Scientist: The surface this antibody Fv covers is a stretch of strands flanked by helices on a Peptidase M28 domain-containing protein. Numbering runs sequentially along each chain, not by an antibody scheme.

The target: MTKTFGTALNCIDGRTQIPVTKWLKRHFGVDYVDLITEPGMDRVLSQATYIELDRIRKNAVISIEAHHSKVIVVVGHYDCAANPVSDEQHFKDIQASVQTVRSWCLPVVVVGLWVDQFSDVYVIC

The starting Fv: VH: QVQLQESGPGLVKPSQTLSLTCSFSGFSGSLRSLIIGWIRQPSGKGLEWLAHIWTSGLTFYNPSLKSRLTISKDTSKNQVSLKITSVTAADTAVYFCARIHHEPVAFDSWGQGTLVTVSS VL: DIQMTQSTSSLSASVGDRVTITCRASQSIIFLLNWYQQKPGKAVKLLIYWISNLQSGVPSRFSGSGSGTDYTLTISSLQQEDFATYFCQQMDIFSSTFGQGTKLEIK

Co-folded model of the target and the binder:
Amino acid sequence: MTKTFGTALNCIDGRTQIPVTKWLKRHFGVDYVDLITEPGMDRVLSQATYIELDRIRKNAVISIEAHHSKVIVVVGHYDCAANPVSDEQHFKDIQASVQTVRSWCLPVVVVGLWVDQFSDVYVIC
Amino acid sequence: QVQLQESGPGLVKPSQTLSLTCSFSGFSGSLRSLIIGWIRQPSGKGLEWLAHIWTSGLTFYNPSLKSRLTISKDTSKNQVSLKITSVTAADTAVYFCARIHHEPVAFDSWGQGTLVTVSS
Amino acid sequence: DIQMTQSTSSLSASVGDRVTITCRASQSIIFLLNWYQQKPGKAVKLLIYWISNLQSGVPSRFSGSGSGTDYTLTISSLQQEDFATYFCQQMDIFSSTFGQGTKLEIK
């Protein structure tokens, strides 16, 4: 069987990377995770200019086309320095970010994730 | 394995406030780490989600009932409460509390339910 | 708000039968669809989460499938203990909606 990939649009914050990788391995059966980062990814994807979004989109396209990634996750997390807002606002930012990524019309499922202070991963949308 | 137990009044008169409590056992962590929801089932009918409360204390409600519902958490007592104001006969049901596991978005542990009858 | 419809309110079947229970969403669901089993006098039990993932402790004769708006729960060889009511559910962190249930009865 060919090794499989998932794609994470993640914050640069290291507290999120292992929990999200484990979540993708457990729930989508992927062998590897392509990691695409920005400080405060949920803010960036919900609010960013066309130029910033285009760079992130191009990297996601590489993950899909070159690695045949099965899934894209968009990640927000607690205590995010680059998006210092309430949990409720983070959930809204994650929802808007997922809408942005889905608007790219890539042939994979897009899931919004939240990482809390206990490193637990929750599906937002 | 988390075990959940509903507690309620059994009988409530119309126009009063129904108060329910969910208690937990078999759990070594804090109530702060649990997401808890309430679901009801009128006799012979389906399941209706009422509300749930997140680990952070953030609450979500069934939009059709939102004006009458309050869910809250008391971490010192390891309890989650649900209140329904201005009850009518339509609120007669078995009431369940259930846990949402942090990884799958699903009610993975349910209490056995408590019957509440609204009657004069 | 997504509405979940289980058009069949009851089914009759015999032990050993293959049984399929259907559920339809009012709009497309990506993967947040669950199945539950309810027996009288017993706590409700999660069977399947995320369309097709079997919950721990659930027998392998249960399976889930579907995409878009159409979803199924299948019991490959019905056992005596499987006579119950089955509910589908769409859920996210903001809300939850259950189907009205399908009661599986002895033929």

Colleague: Every structure and outcome here is computed, with no experiment behind it. Each round alters the best design so far, the template.

Scientist: VL N53, in CDR-L2, makes no steady target contact. Is N53R predicted to improve on the template?

Colleague: Yes, and it carries forward. The arginine hydrogen-bonds to the backbone of target H27, probably because it reaches farther than asparagine.

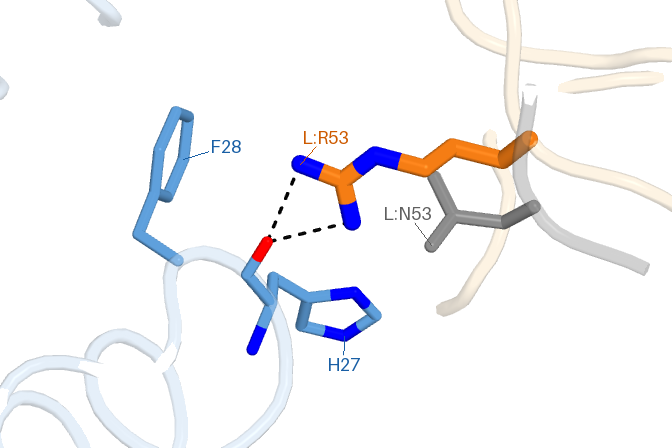
VL N53R is shown by target H27 and F28, with the old side chain gray, the new orange and the target blue. Dashes in these pictures mark polar contacts in a single prediction; the discussion ignores those that don't recur across predictions.

Scientist: VL F31, in CDR-L1, rests against target F28, V111 and V123. What happens to affinity with F31R?

Colleague: Predicted affinity falls sharply, and no reliable pose emerges. A charged side chain probably suits this hydrophobic patch poorly.

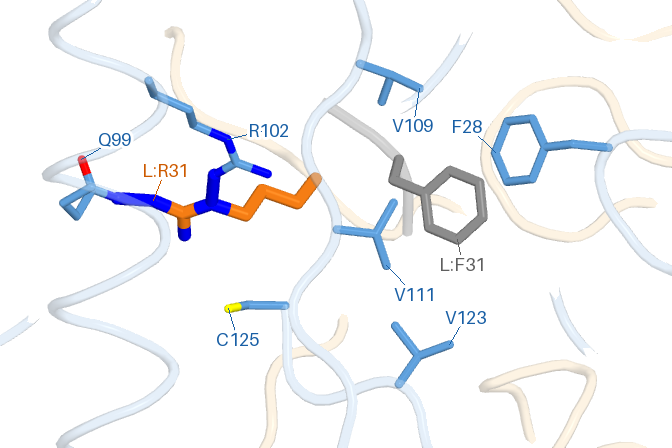
VL F31R is shown with target F28, V109, V111 and V123.

Scientist: VH H102, in CDR-H3, touches target D120 and Y122. Would H102Y, together with VL F31I at that hydrophobic patch, make a stronger or weaker binder?

Colleague: Much weaker, by prediction, with no dependable pose. Losing the VL F31 ring may matter again, but the two changes cannot be separated.

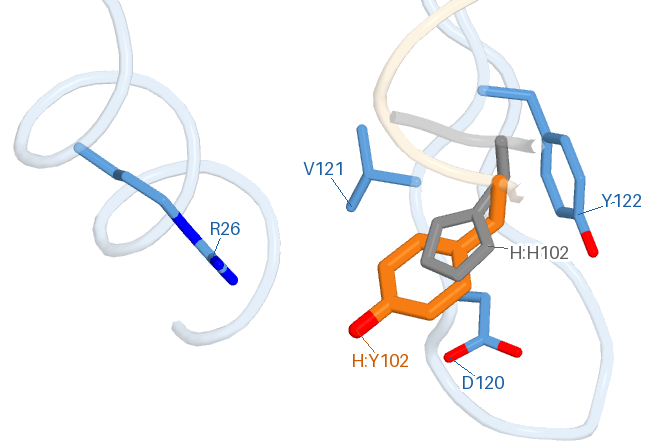
VH H102Y is shown with target R26, D120 and Y122.

Scientist: VH T55, in CDR-H2, grazes target Y122, and VL D92, in CDR-L3, grazes target Q95 and I124. Does T55V with D92P strengthen binding?

Colleague: No, modelled binding stays about the same, so the template stands. Valine still brushes Y122 and proline brushes I124, contacts perhaps too light to matter.

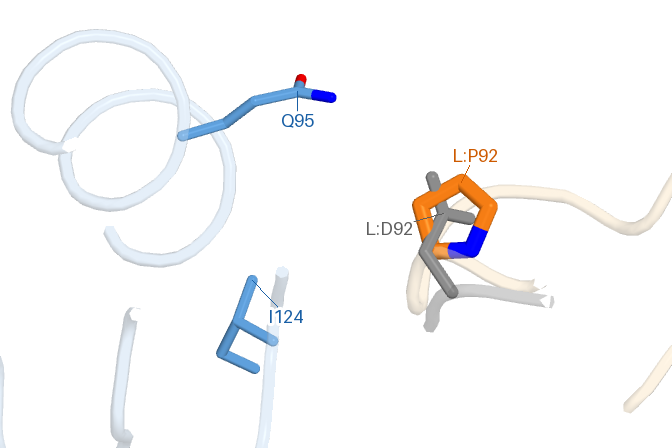
VL D92P is shown with target Q95 and I124.

Scientist: VH L58, in CDR-H2, meets target E88 and F91, while VL L32, in CDR-L1, meets target V123 and C125. Is L58W with L32V an improvement?

Colleague: No, a predicted step backward. Tryptophan hydrogen-bonds to target D87 and lies against D87, F91 and W114, but valine has no steady contact. VH I35, W54 and V105 also lose their packing against target Y122, F91 and V123, respectively. Either the added bulk or the shortened reach could be responsible.

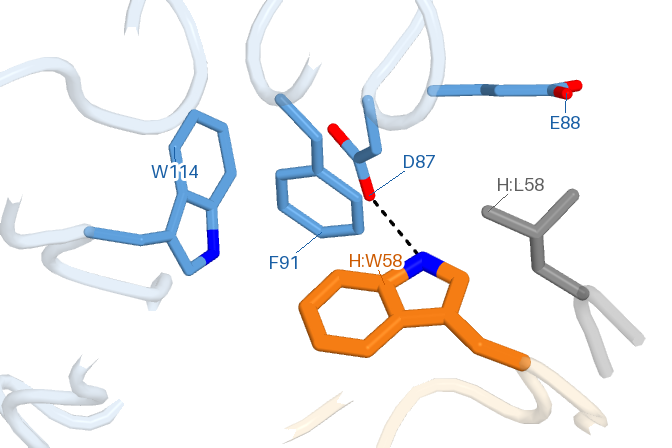
VH L58W is shown with target D87, F91 and W114.

Scientist: VL I30, in CDR-L1, leans on target R102. What does I30S do to affinity?

Colleague: Computed affinity rises, and serine joins the template. It hydrogen-bonds to R102. VH H102 gains a backbone hydrogen bond with target V123 but stops packing against target D120, and VL F31 loses V123. A polar residue may be a better neighbor for the charged arginine.

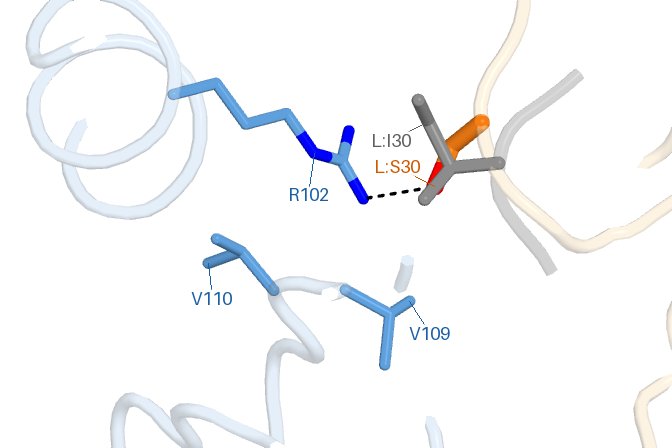
VL I30S is shown with target R102, V109 and V110.

Scientist: Back at VH L58, against target E88 and F91, would L58I be stronger or weaker?

Colleague: Neither; the prediction is comparable, so leucine stays. Isoleucine keeps both contacts and adds target D87, and VH W54 picks up target I124, without evident benefit.

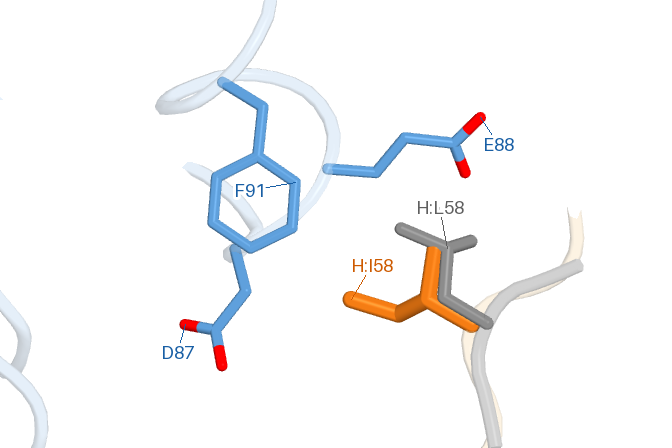
VH L58I is shown with target D87, E88 and F91.

Scientist: VL F94, in CDR-L3, lies along target F91, K92 and Q95. Does F94Y strengthen binding?

Colleague: No, binding is predicted to weaken. Tyrosine touches and hydrogen-bonds to Q95 but leaves F91 and K92. The bond apparently cannot repay the lost packing on this helix.

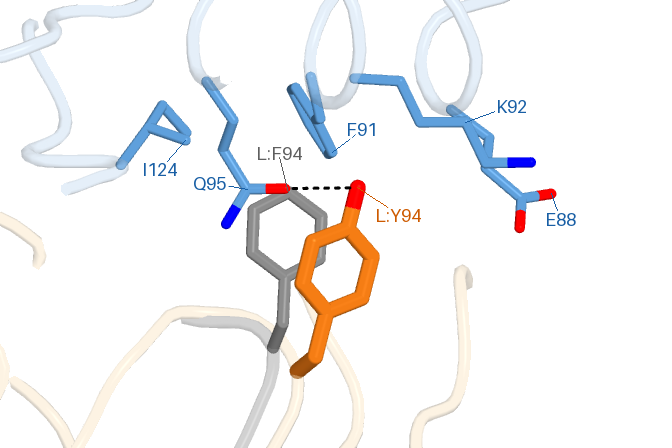
VL F94Y is shown with target F91, K92 and Q95.

Scientist: Against those same helix residues, is VL F94V an improvement on the template?

Colleague: No, it is expected to bind less well. Valine only skims target Q95 and seems too short to replace the ring. VH W54 gains target I124, but VH H102 loses its backbone bond with target V123.

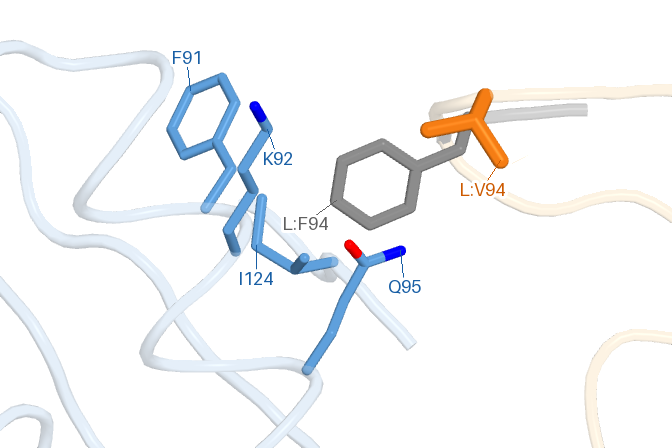
VL F94V is shown with target F91, K92 and Q95.

Scientist: VL R53 hydrogen-bonds to the backbone of target H27. What happens to affinity with R53E?

Colleague: Predicted affinity falls. Glutamate finds no steady contact, though VH W54 gains target I124. The likely reason is that glutamate cannot donate a hydrogen bond to a backbone carbonyl.

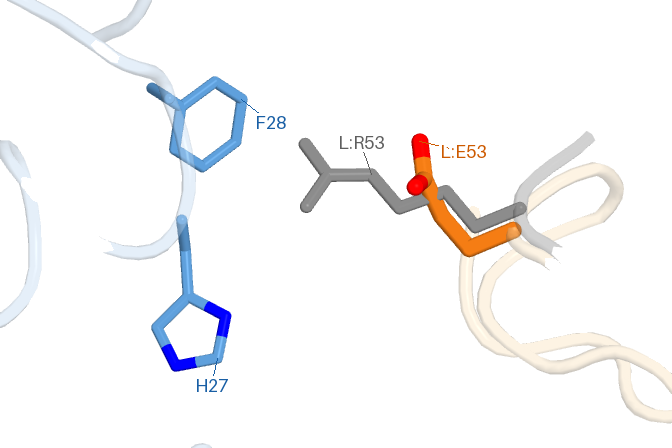
VL R53E is shown with target H27 and F28.

Scientist: VL I93, in CDR-L3, touches target I124 and shares a backbone hydrogen bond with it. Would you call I93F stronger or weaker?

Colleague: Comparable in the prediction, so isoleucine stays. Phenylalanine keeps both interactions and adds target F91, while VH W54 loses F91 and VH I35 loses target Y122. Gains and losses may cancel.

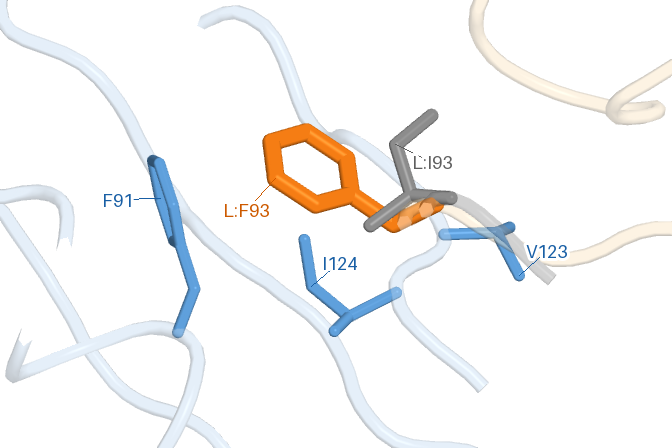
VL I93F is shown with target F91, V123 and I124.

Scientist: VL L32 sits against target V123 and C125. Does L32Y strengthen binding?

Colleague: No, modelled binding is far weaker. Without a trustworthy pose the cause is uncertain, but tyrosine may be too bulky to fit against this strand.

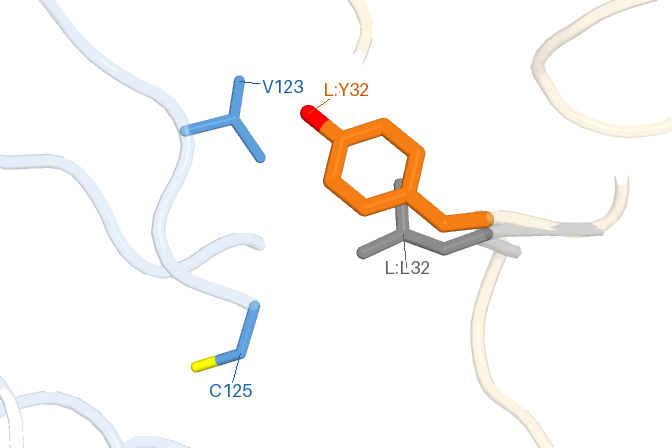
VL L32Y is overlaid on the template's pose by target V123 and C125.

Scientist: VL W50, in CDR-L2, contacts target W23, H27 and F28. Is W50V an improvement?

Colleague: No, a large predicted step backward, with no convincing pose. A small valine probably cannot span this aromatic cluster as tryptophan does.

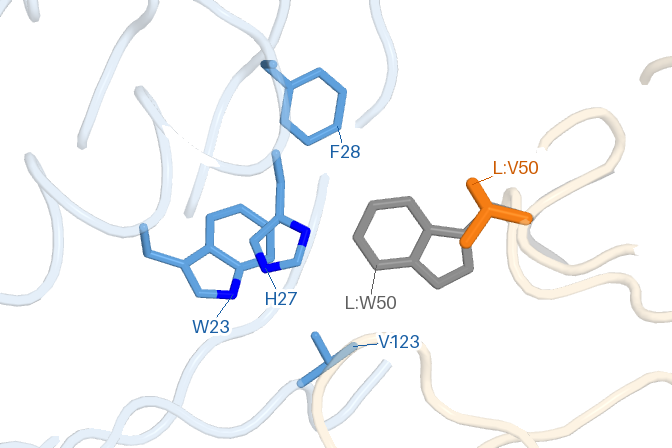
VL W50V is overlaid on the template's pose by target W23, H27 and F28.

Scientist: VL S30 hydrogen-bonds to target R102. How does affinity respond to S30H?

Colleague: Computed affinity holds steady, and serine stays. Histidine packs against R102 without the hydrogen bond, which suggests that polarity matters more here than that particular bond.

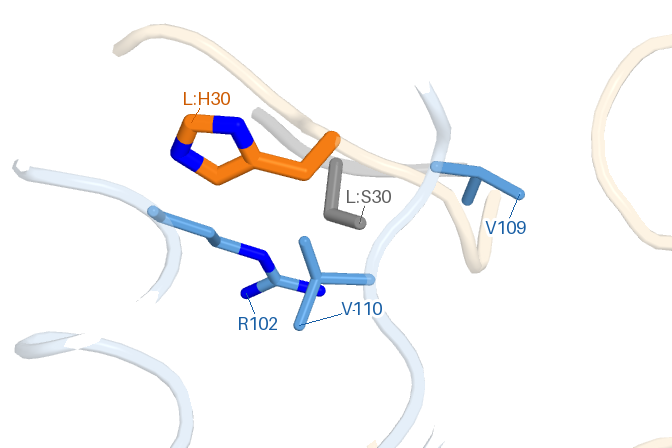
VL S30H is shown with target R102, V109 and V110.

Scientist: VH P104, in CDR-H3, has no steady target contact. Would P104T be stronger or weaker?

Colleague: Stronger, by prediction, and it enters the template. Threonine has no steady contact either, while neighboring VH E103 shifts its packing from target H27 to W23. The contacts leave the gain unexplained, though removing proline may let the loop settle differently.

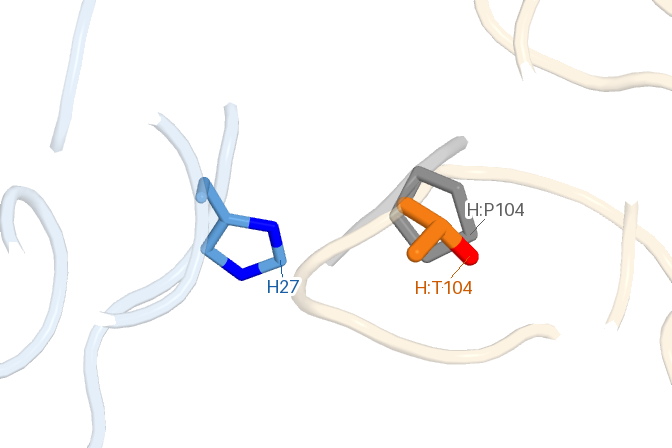
VH P104T is shown with target H27.

Scientist: In CDR-H2, VH W54 touches target F91, W114 and Y122, and VH L58 now touches only F91. Does W54L with L58I strengthen binding?

Colleague: Yes, predicted binding strengthens, and both carry forward. Leucine keeps F91 and Y122, and isoleucine covers target D87, E88 and F91. VH E103 gains a backbone hydrogen bond to target W23, VL I93 regains its own with target I124, and VL D92 meets target C125. Since L58I alone makes little difference on an earlier template, the smaller residue at VH 54 may let the Fv seat better, but W54L is untested alone.

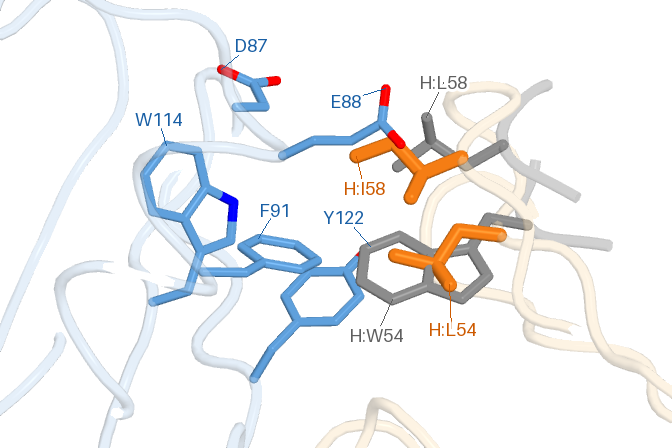
VH W54L and L58I are shown with target D87, E88, F91, W114 and Y122.

Scientist: Which design comes out best overall?

Colleague: The one carrying VL I30S and N53R with VH W54L, L58I and P104T. It has a confidently modelled interface and is predicted to bind far better than the start.

Its sequence: VH: QVQLQESGPGLVKPSQTLSLTCSFSGFSGSLRSLIIGWIRQPSGKGLEWLAHILTSGITFYNPSLKSRLTISKDTSKNQVSLKITSVTAADTAVYFCARIHHETVAFDSWGQGTLVTVSS VL: DIQMTQSTSSLSASVGDRVTITCRASQSISFLLNWYQQKPGKAVKLLIYWISRLQSGVPSRFSGSGSGTDYTLTISSLQQEDFATYFCQQMDIFSSTFGQGTKLEIK

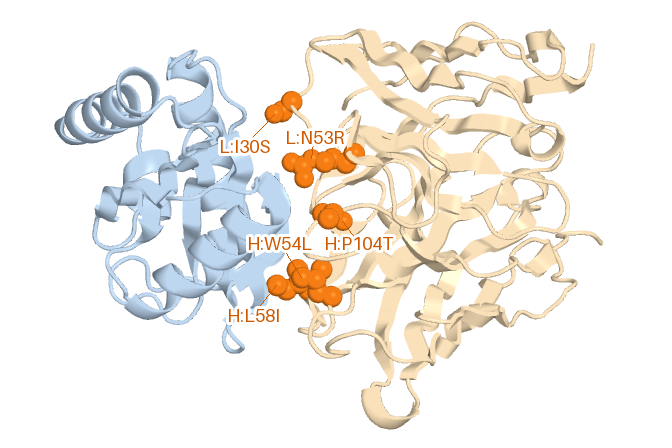
The final complex shows the target pale blue, the binder pale orange and the changed side chains as orange spheres.

Scientist: So what does this target want from a binder?

Colleague: The predictions favor aromatic rings at VL W50 against target W23, H27 and F28, at VL F31 against target V109 and V111, and at VL F94 along the target helix bearing F91. They favor a mid-sized VL L32 on target V123 and C125, a strand that VH H102 and VL I93 also hold through backbone hydrogen bonds. Around target F91, they prefer the aliphatic pair VH L54 and I58.

Among polar positions, they favor a long donor at VL 53, serine or histidine at VL 30, and threonine over proline at VH 104. Modelled salt bridges join VH R32 to target D120 and VH E103 to target R26, though no round tests them.

They argue against a charge like arginine's at VL 31, an acid at VL 53, a bulky ring at VL 32, shrinking VL 50 or 94, and trading the packing of VL F94 for a hydrogen bond.